# Reading a nanobody interface, swap by swap

On this DUF1330 domain-containing protein, the nanobody covers a helical stretch, the neighbouring strands and a glycine-containing loop. The surface mixes small and hydrophobic residues with charges of both signs.

Target sequence: MKGYWIAKYKKAEDAKKLGNYAEKALKAITDFGGKPLVRGGKYITLEGEEFIRTVIWEFKDYDTALTCYKSKNYQEAWSIAKNTVVRDLMIVEGI

Starting nanobody: DVQLVESGGGLVQPGGSLRLSCAASGFTVSDYVMSWFRQAPGKEREFIGAIGWGRGATLYAVSEKGRFTISRDNSKNTLYLQMNSLRPEDTAVYYCAAGKYDFLIGDESEYDYWGQGTLVTVSS

Co-folded model of the target and the binder:
């Protein structure tokens, strides 16, 4: 069963820091075998709260996605932008 | 055919205001990430800000927040840049751009379509 990393961004205050995070996060995530399914693609909000950006990564399994999130390389990447963005992030197991 | 045409540039005094327009044809502006860039003489092209799909959430370069406002009129298929409190260092050619993805919003390589630019000169 695959693991899915789903991030929805509400605010971003610094485009340069977000871009720097995204570059380093790409390497950290792909080193754990993450595959991008959605990275800031076109969207429409039909119900509920508006988000400005959606990111979905697919991992081999739930535990791999969680280990990637906790990894030193990922957390160093996140530290670049975390004080300039507001996001919801979860990991969920597929079927 | 996709086309972006900027207008509204001109000469303005320091402290003044100016509204730039970017008329789009061949696509719907709400289906793209729309952005403004500028390029001063002898400088690299600089990201100003972007407006996203749907309701049009905005993201700005930190230095431009508070003076510049990006908006969109879907009925006219037009993007706007309202510039207030203009300074001589805002003198540049202003470009609008359209792209499919927002993961590197400030990176010009992520934009597929560009206008030809409109000159803004801020001087006494």
């Amino acid at each position: 069963m695959k693991g899915y990393w789903i991030a929805k961004y509400k605010k971003a205050e610094d485009a340069k820091k977000l871009g720097n995070y995204a570059e380093k996060a790409l390497k950290a995530i792909t080193d754990f075998g993450g595959k991008p399914l959605v990275r800031g693609g076109k969207y429409i909000t039909l119900e509920g709260e508006e988000f400005i950006r959606t990111v979905i990564w697919e991992f081999k399994d739930y535990d791999t996605a969680l280990t990637c999130y906790k990894s030193k390389n990922y957390q160093e990447a996140w530290s670049i932008a975390k004080n300039t963005v507001v996001r919801d992030l979860m990991i969920v197991e597929g079927i | 055919d996709v086309q972006l045409v900027e207008s509204g540039g001109g000469l303005v005094q320091p402290g003044g205001s100016l509204r730039l327009s970017c008329a789009a044809s061949g696509f719907t502006v709400s289906d793209y990430v729309m952005s403004w860039f500028r390029q001063a003489p002898g400088k690299e092209r600089e990201f100003i800000g972007a407006i996203g799909w749907g309701r049009g959430a905005t993201l700005y370069a930190v230095s431009e927040k508070g003076r510049f406002t990006i908006s969109r009129d879907n009925s006219k298929n037009t993007l706007y840049l309202q510039m207030n409190s203009l300074r001589p260092e805002d003198t540049a050619v202003y470009y609008c751009a359209a792209g499919k993805y927002d993961f590197l919003i400030g990176d010009e390589s992520e934009y597929d379509y560009w206008g030809q630019g409109t000159l803004v000169t801020v001087s006494s």

Every binding verdict here is computed from predicted structures, and nothing is measured. Numbering runs sequentially along each chain rather than following an antibody scheme. Each trial modifies the current lead, the best variant so far.

## Trial 1: A57L and L104V

Problem: Binder Ala57, in the CDR2 loop, rests against target Ile52, and Leu104, in CDR3, against target Gly19. Would you expect A57L with L104V to help engagement?

Solution: No, it should hinder it. No reliable pose emerges, so contacts cannot tell us which swap hurts. The start remains the current lead.

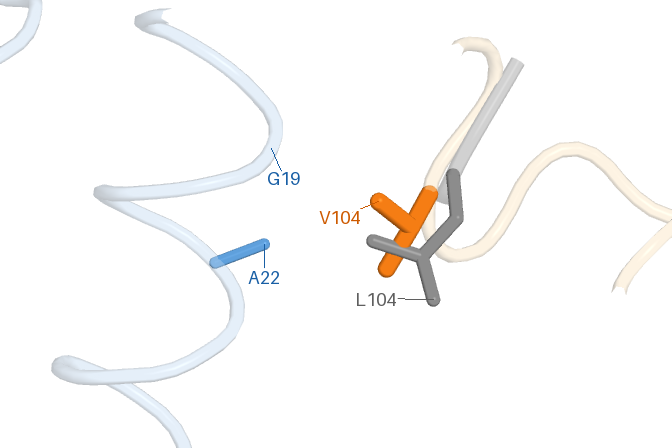
L104V near target Gly19 and Ala22, with the old side chain gray, the new one orange and target residues blue. The close-ups each come from a single predicted structure, whose polar contacts are dashed; the text follows the consensus of the predictions, so the two can differ.

## Trial 2: Y101N and F103Y

Problem: In CDR3, Tyr101 grazes target Arg39, Gly40 and Gly41, while Phe103 leans on Arg39. With Y101N and F103Y, does the binder hold on any differently?

Solution: Yes, it is predicted to lose hold, and its placement is uncertain. Removing one ring or making the other more polar could be responsible.

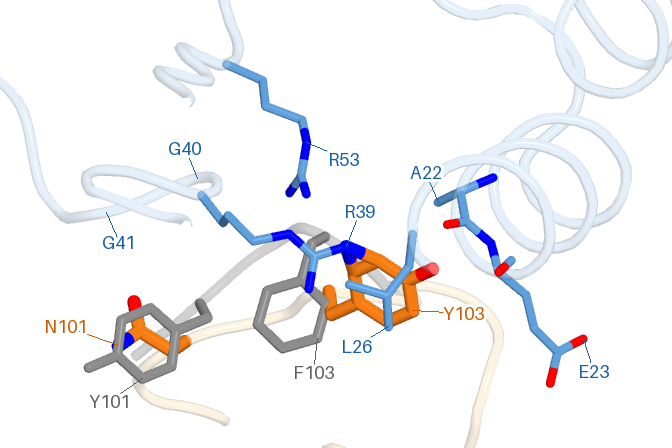
F103Y and Y101N amid target residues including Ala22, Arg39 and Gly40.

## Trial 3: W53I and F103Q

Problem: Trp53, in CDR2, covers the target loop from Gly40 to Tyr43, and Phe103 meets target Arg39. True or false: W53I with F103Q would cost some binding.

Solution: True, predicted binding falls, with no dependable pose. Two aromatic side chains disappear together, so neither can be singled out.

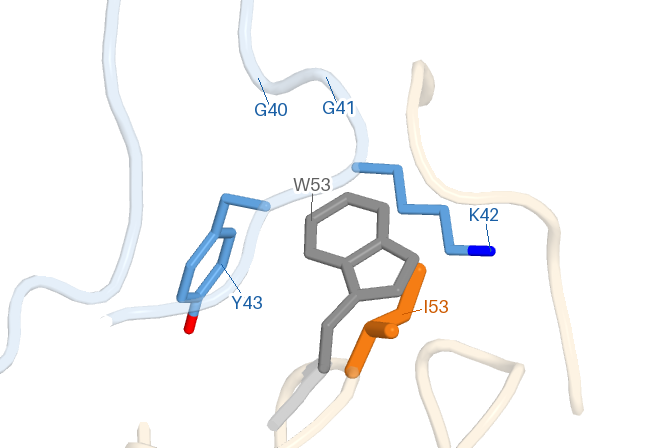
W53I beside target Gly40, Gly41, Lys42 and Tyr43.

## Trial 4: W53Y and L104R

Problem: Binder Trp53 lies on that same loop, and Leu104 on target Gly19. Quick question: do W53Y and L104R improve binding?

Solution: No, modelled binding is worse. The complex is too uncertain to explain why, though a charge replacing leucine may be unwelcome.

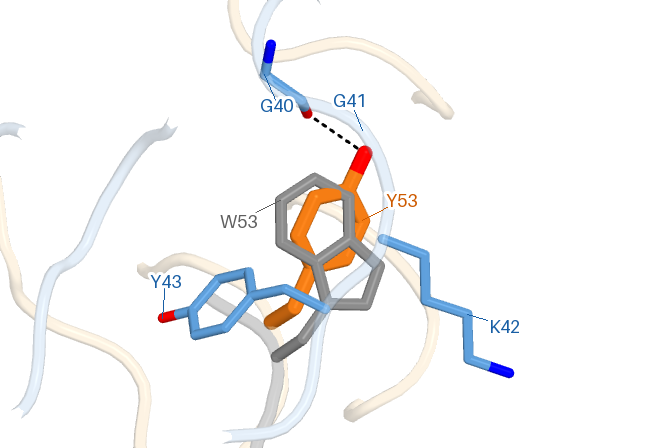
W53Y alongside the target loop from Gly40 to Tyr43.

## Trial 5: G52S and D107K

Problem: Neither Gly52 in CDR2 nor Asp107 in CDR3 touches the target consistently. Would you expect G52S with D107K to help?

Solution: Yes, it should help, and this becomes the current lead. Lys107 hydrogen-bonds to target Asn20 and forms a salt bridge with Glu23, while Ser52 only brushes target Tyr43. Binder Tyr60 gains a backbone hydrogen bond to target Ala15, and Tyr101 settles against target Arg39 and Gly40, although Leu104 leaves Gly19. Reversing the charge near a glutamate plausibly matters most, but neither swap is tested alone.

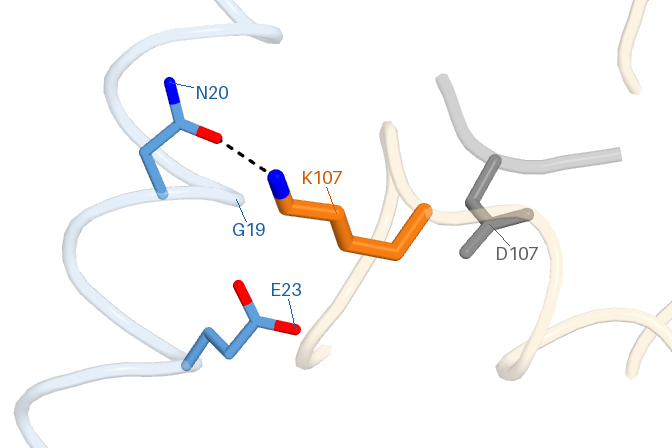
D107K with target Gly19, Asn20 and Glu23.

## Trial 6: L59Y

Problem: Leu59, in CDR2, touches target Ala12. If we swap in L59Y, does the binder's hold change?

Solution: Yes, it is predicted to hold on better, so the swap stays. Tyr59 reaches target Ala12, Ala15, Leu18 and Ile52, and hydrogen-bonds to the Ile52 backbone. Binder Phe103 also picks up target Trp57. Tyrosine probably fits because its ring covers hydrophobic surface while its hydroxyl finds a polar partner.

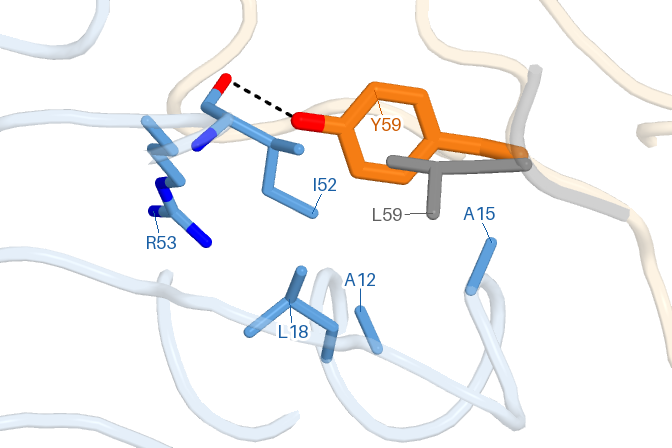
L59Y among target Ala12, Ala15, Leu18, Ile52 and Arg53.

## Trial 7: E110N

Problem: Glu110, in CDR3, forms a salt bridge with target Arg39. True or false: E110N would cost some binding.

Solution: True, computed binding drops. Neutral Asn110 finds no lasting partner, and binder Tyr101 loses its packing against target Arg39 and Gly40. The salt bridge may also position the arginine for that ring.

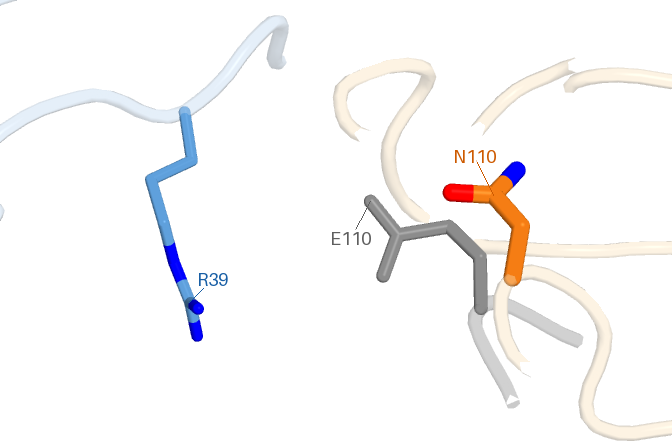
E110N next to target Arg39.

## Trial 8: Y101K

Problem: Binder Tyr101 lies across target Arg39, Gly40 and Gly41. Does Y101K make it bind better?

Solution: No, predicted binding is far worse. Lys101 makes no stable contact, and binder Tyr59 and Tyr60 lose contacts with the target helix. Lysine lacks the flat ring and is probably repelled by Arg39.

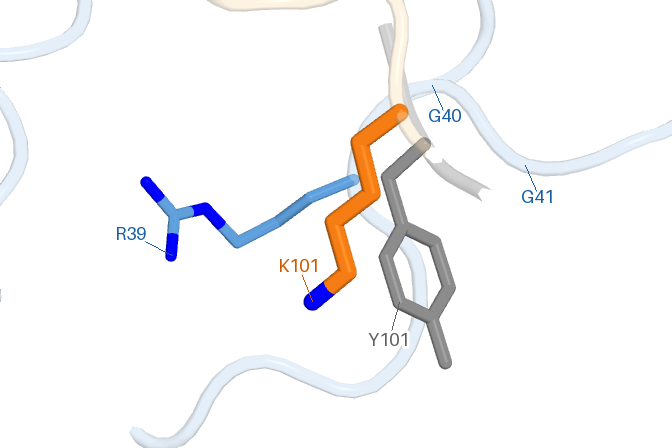
Y101K beside target Arg39, Gly40 and Gly41.

## Trial 9: L104P and E110S

Problem: In the current lead, Leu104 sits against target Ala22 and Glu23, and Glu110 pairs with target Arg39. Would you expect L104P with E110S to help?

Solution: No, it should hinder engagement badly, and no credible pose appears. Serine cannot keep the salt bridge, and proline may distort CDR3.

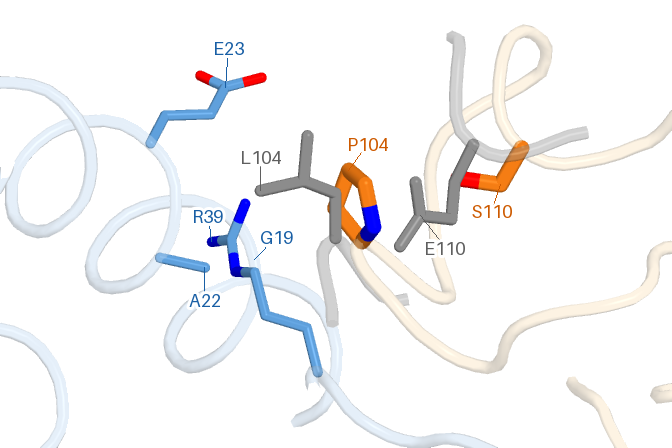
L104P and E110S with target Gly19, Ala22, Glu23 and Arg39.

## Trial 10: K100R and E110R

Problem: Lys100, in CDR3, skims target Gly40 to Lys42, while Glu110 pairs with target Arg39. Do K100R and E110R change the binder's hold?

Solution: Yes, its predicted hold is much weaker, with no settled pose. Placing Arg110 opposite another arginine is the likelier culprit, though K100R could contribute.

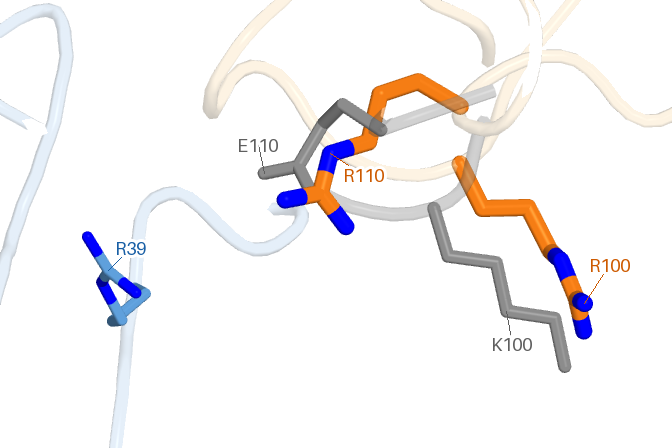
K100R and E110R shown with target Arg39.

## Trial 11: F103D and L104F

Problem: Binder Phe103 nestles among target Ala22, Arg39, Val55 and Trp57, its backbone hydrogen-bonded to Arg53. Leu104 touches target Ala22 and Glu23. True or false: F103D with L104F would cost binding.

Solution: True, the predicted loss is large. No trustworthy pose remains, but burying aspartate in a largely hydrophobic pocket is probably costly, and Phe104 may crowd the helix.

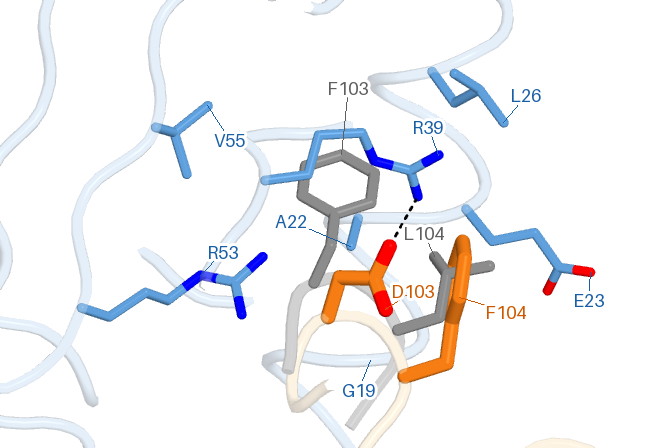
F103D and L104F near target residues including Ala22, Glu23, Arg39 and Val55.

## Trial 12: W53A and A57W

Problem: Binder Trp53 spans target Gly40 to Tyr43, and Ala57 touches target Ile52. Quick question: do W53A and A57W improve binding?

Solution: Yes, predicted binding goes up, and both join the current lead. Ala53 keeps only target Lys42, while the binder's new Trp57 lies against target Ile52. Binder Phe103 gains a backbone hydrogen bond to target Arg39, though some packing elsewhere is lost. The larger side chain may cover Ile52 better, or the smaller one may let the loops settle; this trial cannot separate them.

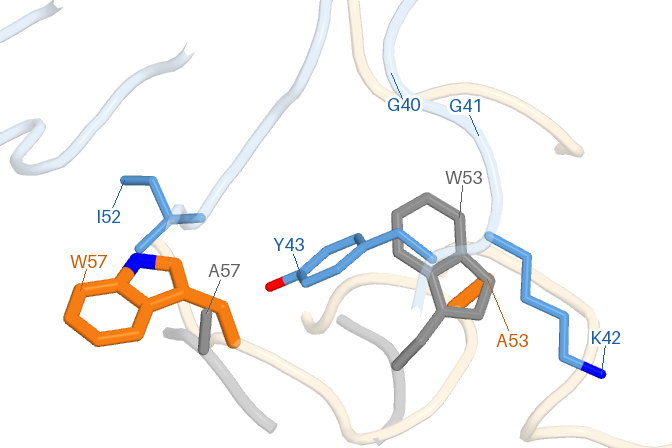
W53A and A57W with target Gly40 to Tyr43 and Ile52.

## Trial 13: Y59L and I105L

Problem: Binder Tyr59 contacts target Ala12, Ala15 and Leu18 and hydrogen-bonds to the Ile52 backbone. Ile105, in CDR3, also touches Leu18. Would you expect Y59L with I105L to help?

Solution: No, it should greatly hinder engagement. Leu59 touches target Ala12, Glu13 and Ala15, Leu105 has no regular partner, and neither holds Leu18. Binder Trp57 now hydrogen-bonds to Ile52, apparently without compensating. Trial 6 suggests that losing tyrosine explains at least part of the drop.

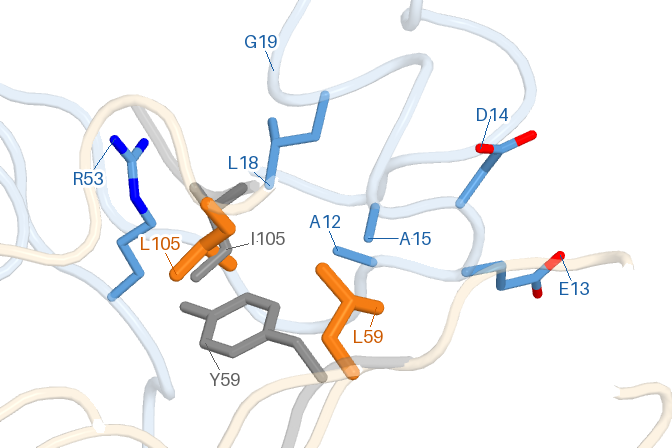
Y59L and I105L near target residues including Ala12, Glu13, Ala15 and Leu18.

## Trial 14: G54W and I105Q

Problem: Gly54, in CDR2, lightly touches target Lys42 and Tyr43, and Ile105 rests on target Leu18. With G54W and I105Q, does the binder hold on differently?

Solution: Yes, it loses much of its predicted hold and cannot be placed reliably. Tryptophan might strain CDR2, or polar glutamine might suit Leu18 poorly.

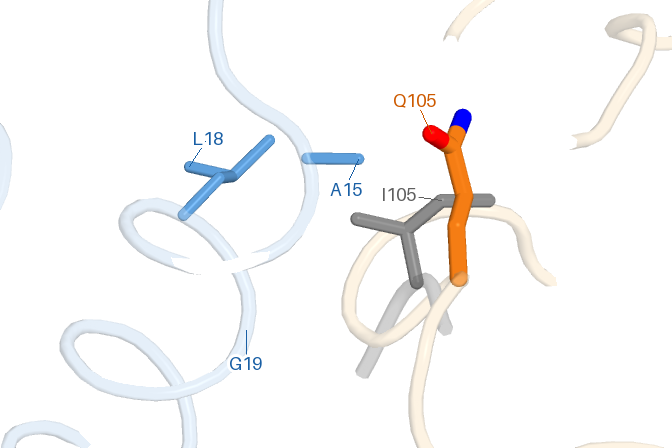
I105Q beside target Ala15, Leu18 and Gly19.

## Trial 15: L104G

Problem: Binder Leu104 meets the target helix at Ala22 and Glu23. True or false: L104G would cost binding.

Solution: True, computed binding falls sharply, leaving no convincing pose. Glycine removes the packing side chain and probably loosens CDR3.

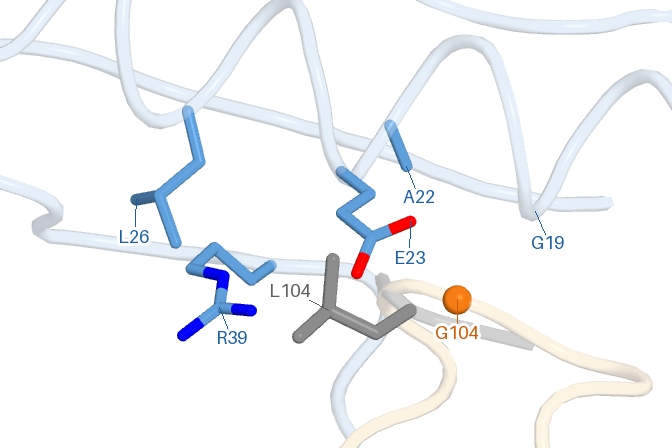
L104G near target residues including Gly19, Ala22 and Glu23.

## Trial 16: W57P and F103D

Problem: Binder Trp57 covers target Ile52. Phe103 fills the pocket beside target Val55, with backbone hydrogen bonds to Arg39 and Arg53. Do W57P and F103D improve binding?

Solution: No, binding is expected to be far worse, and the pose is unresolved. F103D again accompanies a large loss, though proline could also disrupt CDR2.

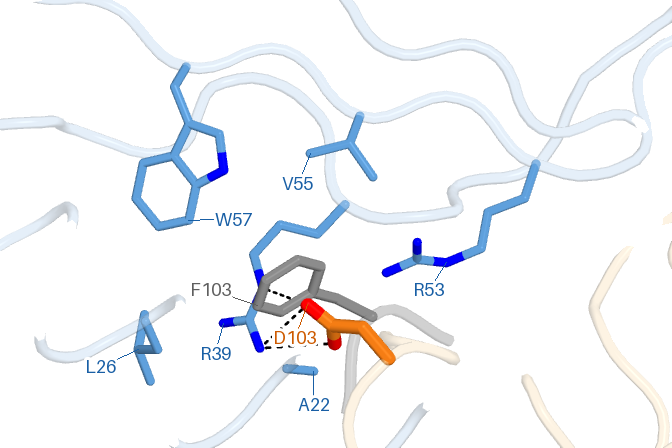
F103D among target residues including Ala22, Arg39, Val55 and Trp57.

## What this target wants

The best variant comes from trial 12. It carries G52S, W53A, A57W, L59Y and D107K, and its predicted binding is far better than the start's, with moderate confidence in the modelled interface.

Its sequence: DVQLVESGGGLVQPGGSLRLSCAASGFTVSDYVMSWFRQAPGKEREFIGAISAGRGWTYYAVSEKGRFTISRDNSKNTLYLQMNSLRPEDTAVYYCAAGKYDFLIGKESEYDYWGQGTLVTVSS

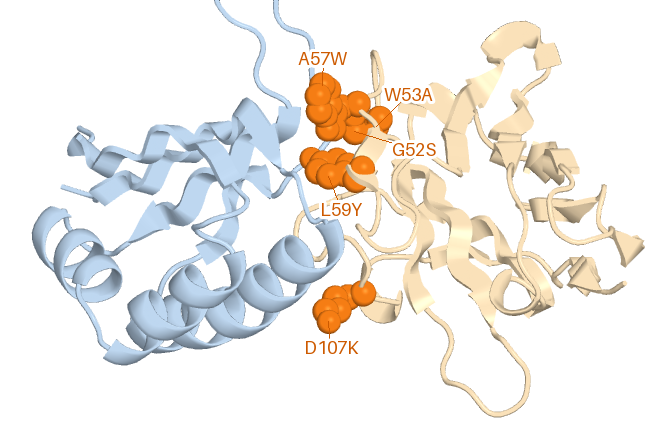
The whole final complex, with the target pale blue, the binder pale orange and side chains that differ from the start as orange spheres.

The predictions favor a CDR3 that surrounds target Arg39 with aromatic Tyr101 and Phe103 and acidic Glu110. Along the target helix, they favor hydrophobic Leu104 and Ile105, with positive Lys107 facing Glu23. In CDR2, they prefer Tyr59 for combined packing and hydrogen bonding, and small Ala53 paired with large Trp57. Salt bridges from binder Asp31, Glu46 and Asp102 to target Lys42, Lys16 and Arg53, respectively, also appear but go untested.

The predictions argue against positive charge near target Arg39, removing the binder's acid at 110, and stripping the side chain from 104. Aspartate at 103 also looks unfavorable, though only in paired swaps. The evidence is clearest at binder positions 59, 101, 104 and 110, where single swaps isolate the effect.